Nanobody mutations against ComGF

The target was competence protein ComGF from Domibacillus aminovorans, possibly a single domain of it. The site lay mainly on strands, where a tyrosine and a histidine sat beside a glutamate-rich stretch. The binder was a 125-residue nanobody with binding loops CDR1, CDR2 and CDR3, and both chains are numbered sequentially. All structures and binding effects here, however plausible, were computed rather than measured.

Target sequence: MFMACAASFPLLYDAAYRIVEASKSEKNTEWEIFIVQLRNELHQSSNWHISGGKLNYGVEGSITSISQYEDKLRRQINGQGHEVMLQNVKKATFALEGGKLYIHVTFQDGEEEGTSLYPFNQASS

Starting binder: QVQLVESGGGSVQAGGSLRLSCAASGTPLRLAGVGWFRQAPGKEREGVAALNGLGASSYYADSVKGRFTVSLDNAKNTVYLQMNSLKPEDTALYYCAASDYFSRRRFYPEYYEYWGQGTQVTVSA

The first mutant combined L31K, Y59I and Y101T, and its predicted hold on the target was looser than the starting design's. Binder L31 had rested on target E97 and Y102, binder Y59 had hydrogen-bonded to target E112, and binder Y101 had lain against target T115. The mutant could not be placed reliably, so no single mutation could be blamed.

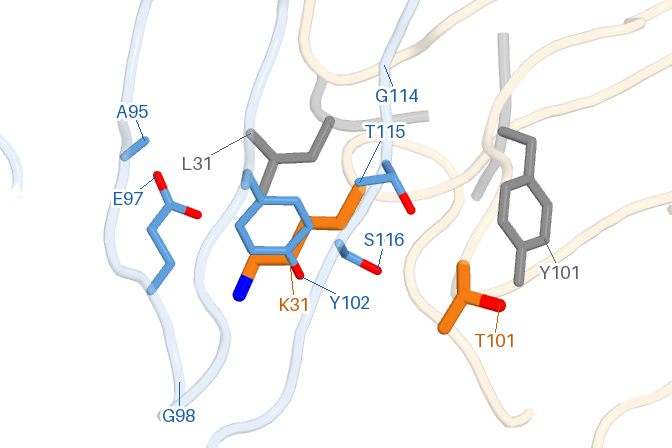
L31K and Y101T near target E97, Y102 and T115, with old side chains gray, new ones orange and target residues blue. Here and below, any dashes link polar atoms that lie close in one sampled model; only those that persist from model to model count as bonds in the text.

N52T, L54F, D100N and R104L together were predicted to make the binder less potent. Binder N52 had hydrogen-bonded to target H104 and E112, with binder L54 against target T93, Y102 and H104. The binding geometry became uncertain, perhaps partly because binder D100 and R104 lost the charges that had paired with target K100 and E111.

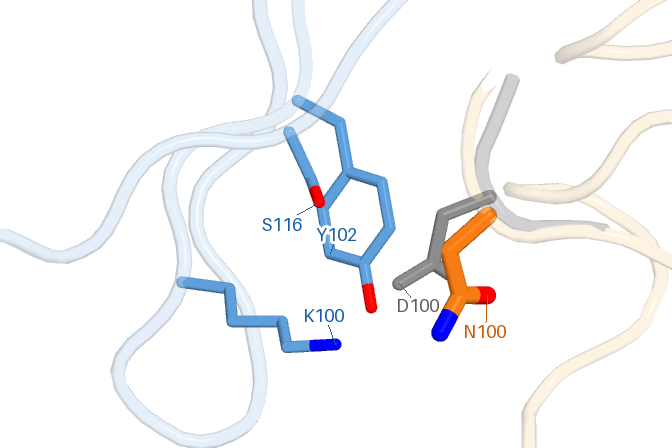
D100N overlaid on the earlier pose, near target K100, Y102 and S116.

L31S, in CDR1, was predicted to reduce affinity. No dependable pose emerged, which suggested that the starting arrangement relied on leucine's nonpolar bulk against target E97 and Y102.

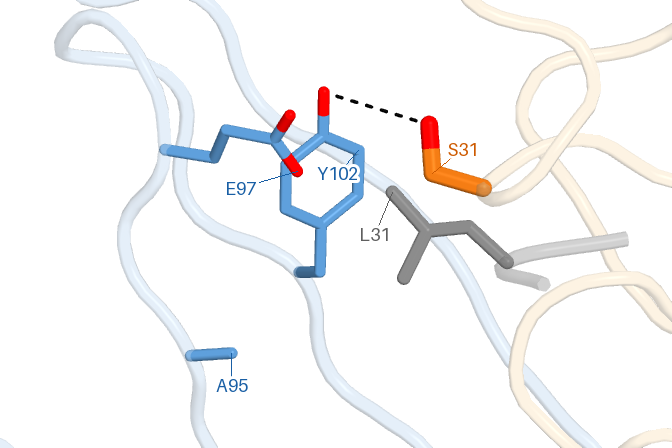
L31S near target A95, E97 and Y102.

The computed binding call for L54M, Y59S, D100N and Y101L was a loss. The mutations shortened the hydrogen-bond donor to target E112, neutralized the partner of target K100 and reshaped the packing around target Y102 and T115. Without a settled pose, their effects could not be separated.

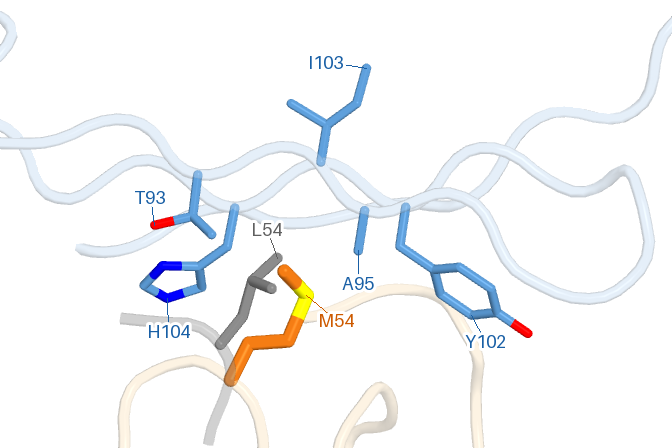
L54M near target T93, Y102 and H104.

Carrying R30D, L54I, G55L and S103K, the binder was impaired in predicted binding. Its R30 had formed a salt bridge with target E97, which aspartate would tend to repel. Binder G55 and S103 had only grazed the target and both grew bulkier, but the complex was too uncertain to identify a cause.

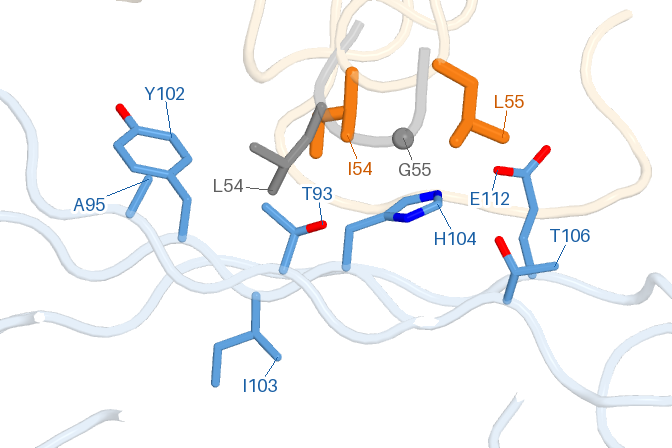
L54I and G55L near target Y102, H104 and E112.

With N52E alone, the modelled hold was looser. The pose was unresolved, but the longer side chain may have fitted poorly where this CDR2 asparagine had bonded to target H104 and E112.

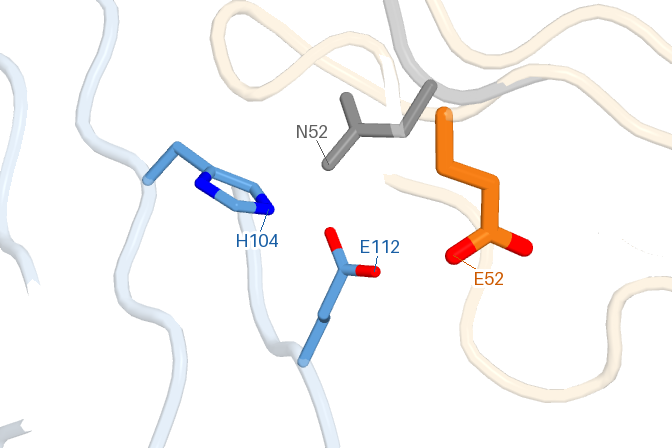
N52E overlaid on the earlier pose, beside target H104 and E112.

L29G with Y108R was predicted to make the binder more potent, and this became the best design so far. Neither position had made steady contact; afterwards binder G29 only brushed target Y102 and binder R108 still had no steady partner. The pose shifted, however. Binder R30 gained packing and a backbone hydrogen bond with target Y102, binder L54 reached target G114, and binder L31 lost its packing. The benefit was probably indirect, perhaps through a change in loop shape.

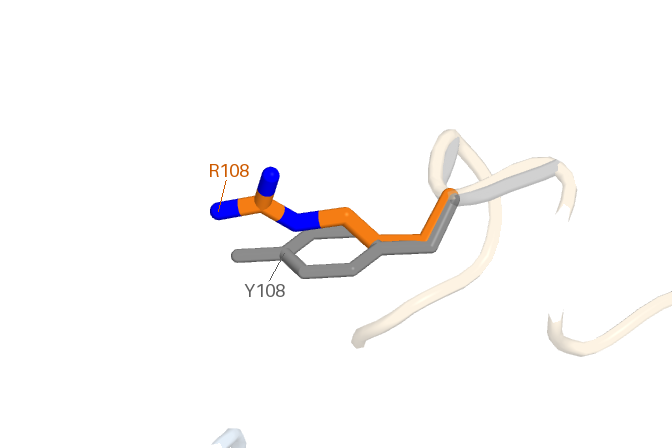
Y108R with the old binder overlaid on the new pose and no target residue close enough to draw.

P28T, A32L, L54W and Y101S were predicted to enhance affinity over that design, and all were kept. Binder T28 hydrogen-bonded to target Y118, where proline had only skimmed target K100. Binder L32 reached target Y102 and T115, which alanine had not, and binder W54 covered target A95, Y102 and H104. Binder S101 stayed against target T115, and binder S103 gained a hydrogen bond to target E113. Fuller nonpolar coverage around the target's tyrosine may have helped outweigh binder D100's lost bonds to target K100 and S116.

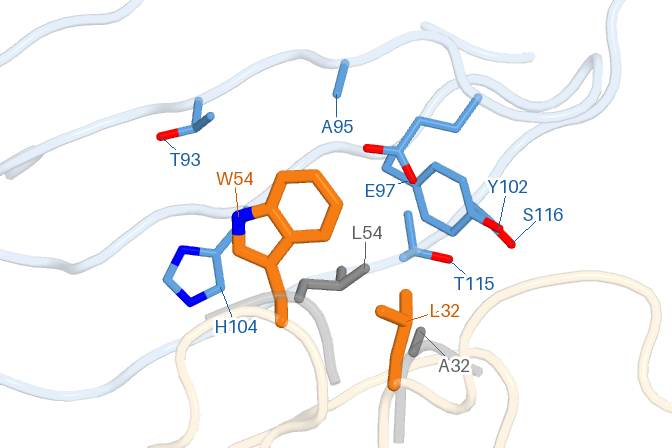
L54W and A32L near target A95, Y102, H104 and T115.

For R30K, Y59R, D100S and S101A, the computed call against the new best design was a large loss. Binder R30 had engaged target E97 and Y102, and binder Y59 had bonded to target E112, while binder D100 and S101 lay near target T115. Lysine and arginine offered charges suited to those glutamates, yet no credible pose resulted, so charge matching was apparently not enough.

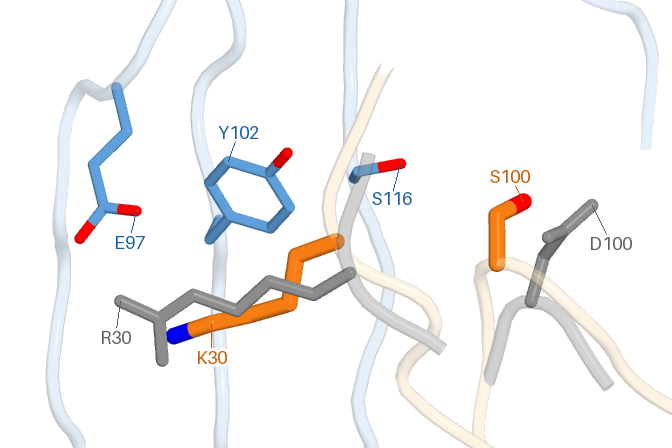
R30K and D100S near target E97, Y102 and S116.

The binder carrying S57T, Y59F and S103V was severely impaired in modelled binding and had no clear placement. Its S57 and Y59 had hydrogen-bonded to target E112, and its S103 to target E113. Phenylalanine and valine lack hydroxyls and threonine adds a branch, so these bonds to the target's acids may have suffered together.

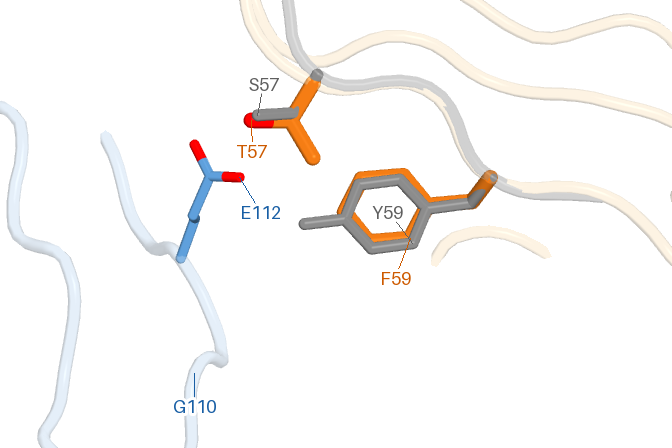
S57T and Y59F overlaid on the earlier pose, near target G110 and E112.

The R30Y mutant's predicted hold was looser than that of the best design so far. Tyrosine kept the packing and backbone bond with target Y102, but merely leaned on target E97. The missing salt bridge was the likely cost.

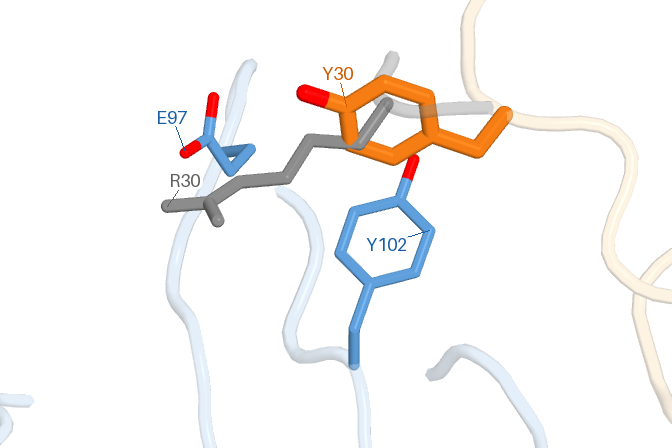
R30Y beside target E97 and Y102.

R104T, in CDR3, was expected to leave the binder less potent. Threonine still touched target E111 and made a backbone hydrogen bond with target E113, but arginine's salt bridges to target D109 and E113 were gone. This acidic pocket seemed to favor a long, positive side chain.

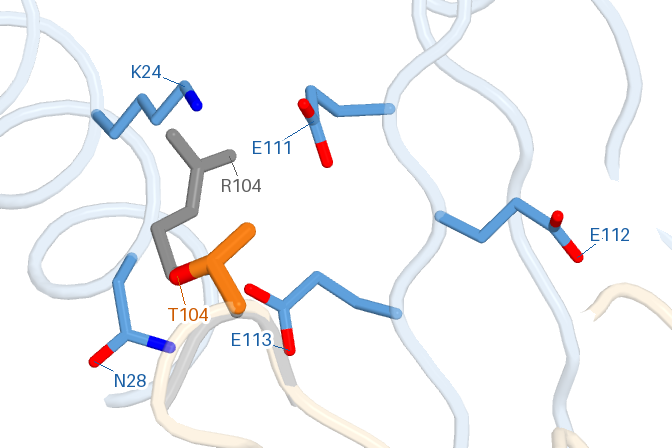
R104T near target E111, E112 and E113, with the old binder overlaid on the new pose.

G55S was predicted to enhance affinity and was carried forward. Glycine had made no steady contact, whereas serine hydrogen-bonded to target E112. A small hydroxyl donor added to the CDR2 cluster around that carboxylate plausibly explained the gain.

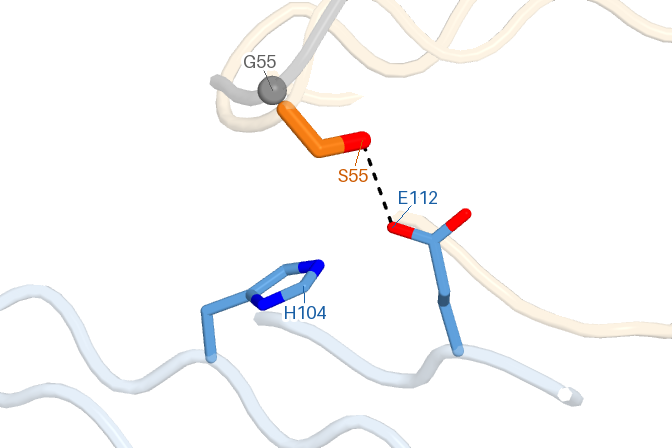
G55S near target H104 and E112, with the old binder overlaid on the new pose.

The computed call for N52D, S58T and Y111N was a gain, making this the best design so far. Binder D52 kept the hydrogen bond to target H104 but lost the one to target E112, instead sitting against it despite their like charges. Binder positions 58 and 111 made no steady contact before or after. Elsewhere, binder D100 regained a backbone bond to target S116, and binder R104 added a backbone bond to target E112 and packing on E113, while binder S103 lost its hydrogen bond. Closer CDR3 pairing may have helped, but the contacts did not show which mutation was responsible.

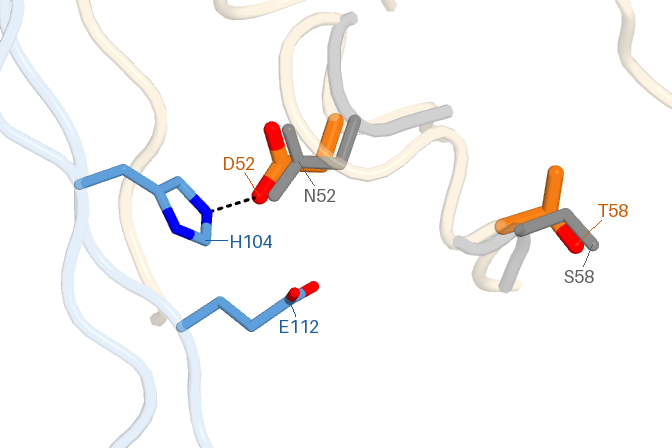
N52D and S58T near target H104 and E112.

With S57V, Y59N, F102Y and R105S, the binder was greatly impaired in predicted binding. Binder S57 and Y59 had bonded to target E112, binder F102 had lain against it, and binder R105 had formed salt bridges with target E26 and E32. No trustworthy pose remained, possibly because so many contacts with acids were disturbed at once.

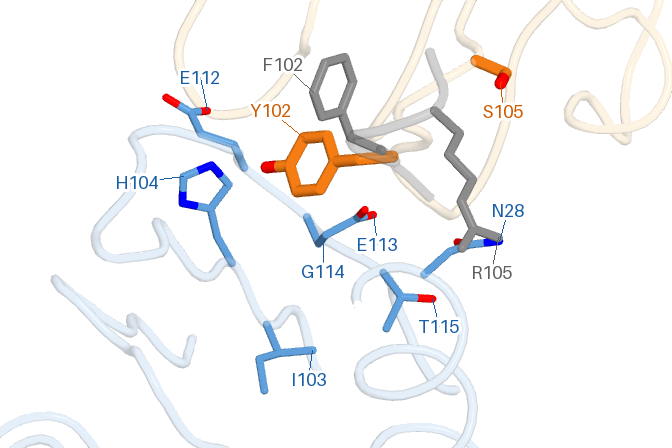
F102Y and R105S near target N28, H104, E112 and G114.

L32K, S101K, S103E and R104S gave a far looser modelled hold and an indeterminate pose. Lysines replaced the residues fitted against target Y102 and T115, a glutamate was introduced near target E112 and E113, and the arginine serving target D109 and E113 was removed. Any of these could have contributed.

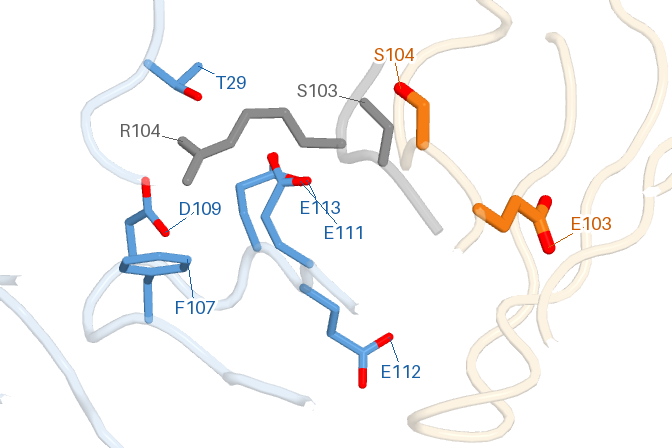
R104S and S103E overlaid on the earlier pose, near target D109, E111, E112 and E113.

D52Q with R104N was predicted to make the binder much less potent. Binder Q52 made only glancing contact with target H104 and E112, echoing the suspected length problem of N52E. Binder N104 bonded to target N28 and stayed against E111, but lost arginine's salt bridges and backbone bonds. Binder S101 also lost a hydrogen bond to target T115.

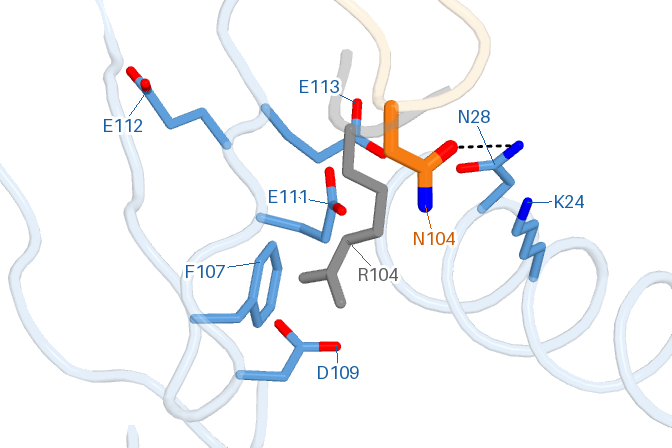
R104N near target N28, D109, E111 and E113.

F102D was predicted to reduce affinity sharply. The binder's phenylalanine had packed on target E112 while its backbone paired with target G114. Aspartate lost both contacts and put a negative charge near target E113. The pose shifted, and binder T28, D100 and S101 lost bonds to target Y118, S116 and T115, despite some new contacts nearby. The ring had probably helped anchor CDR3 along the target strand.

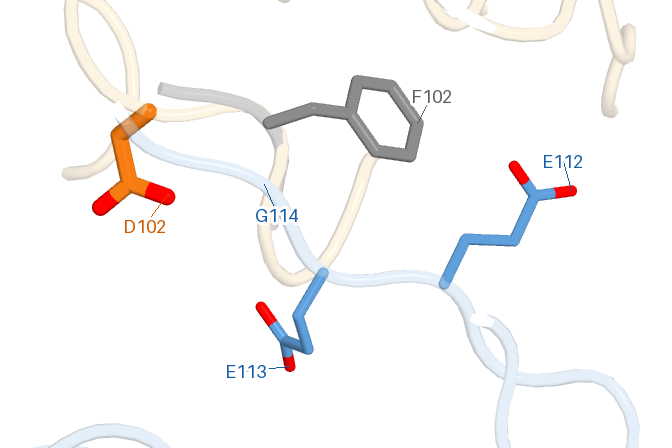
F102D near target E112, E113 and G114.

The best design overall carried P28T, L29G, A32L, N52D, L54W, G55S, S58T, Y101S, Y108R and Y111N. It had a confidently modelled interface and was predicted to bind far better than the start.

Final binder: QVQLVESGGGSVQAGGSLRLSCAASGTTGRLLGVGWFRQAPGKEREGVAALDGWSASTYYADSVKGRFTVSLDNAKNTVYLQMNSLKPEDTALYYCAASDSFSRRRFRPENYEYWGQGTQVTVSA

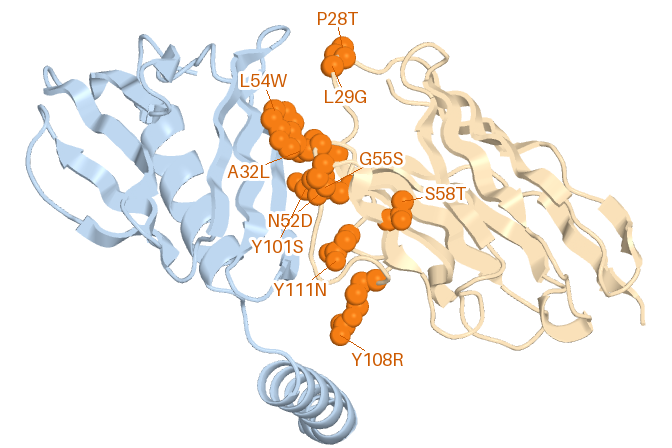
The whole final complex, with the target pale blue, the binder pale orange and side chains that differ from the start as orange spheres.

Against this target, the predictions favored arginine at binder 30 for target E97 and at binder 104 for target D109 and E113, phenylalanine at binder 102 against target E112, and serine at binder 55 to bond with that same glutamate. Single mutations supported each of these choices. With less direct evidence, they favored large hydrophobic residues at binder 32 and 54 around target Y102, hydroxyls at binder 28, 57, 59 and 101, a short polar residue at binder 52 for target H104, and charge pairing through binder D100, R105 and R106. They disfavored neutralizing binder R30 or R104, lengthening binder 52, stripping hydrogen-bond donors from around target E112, and placing an acid at binder 102.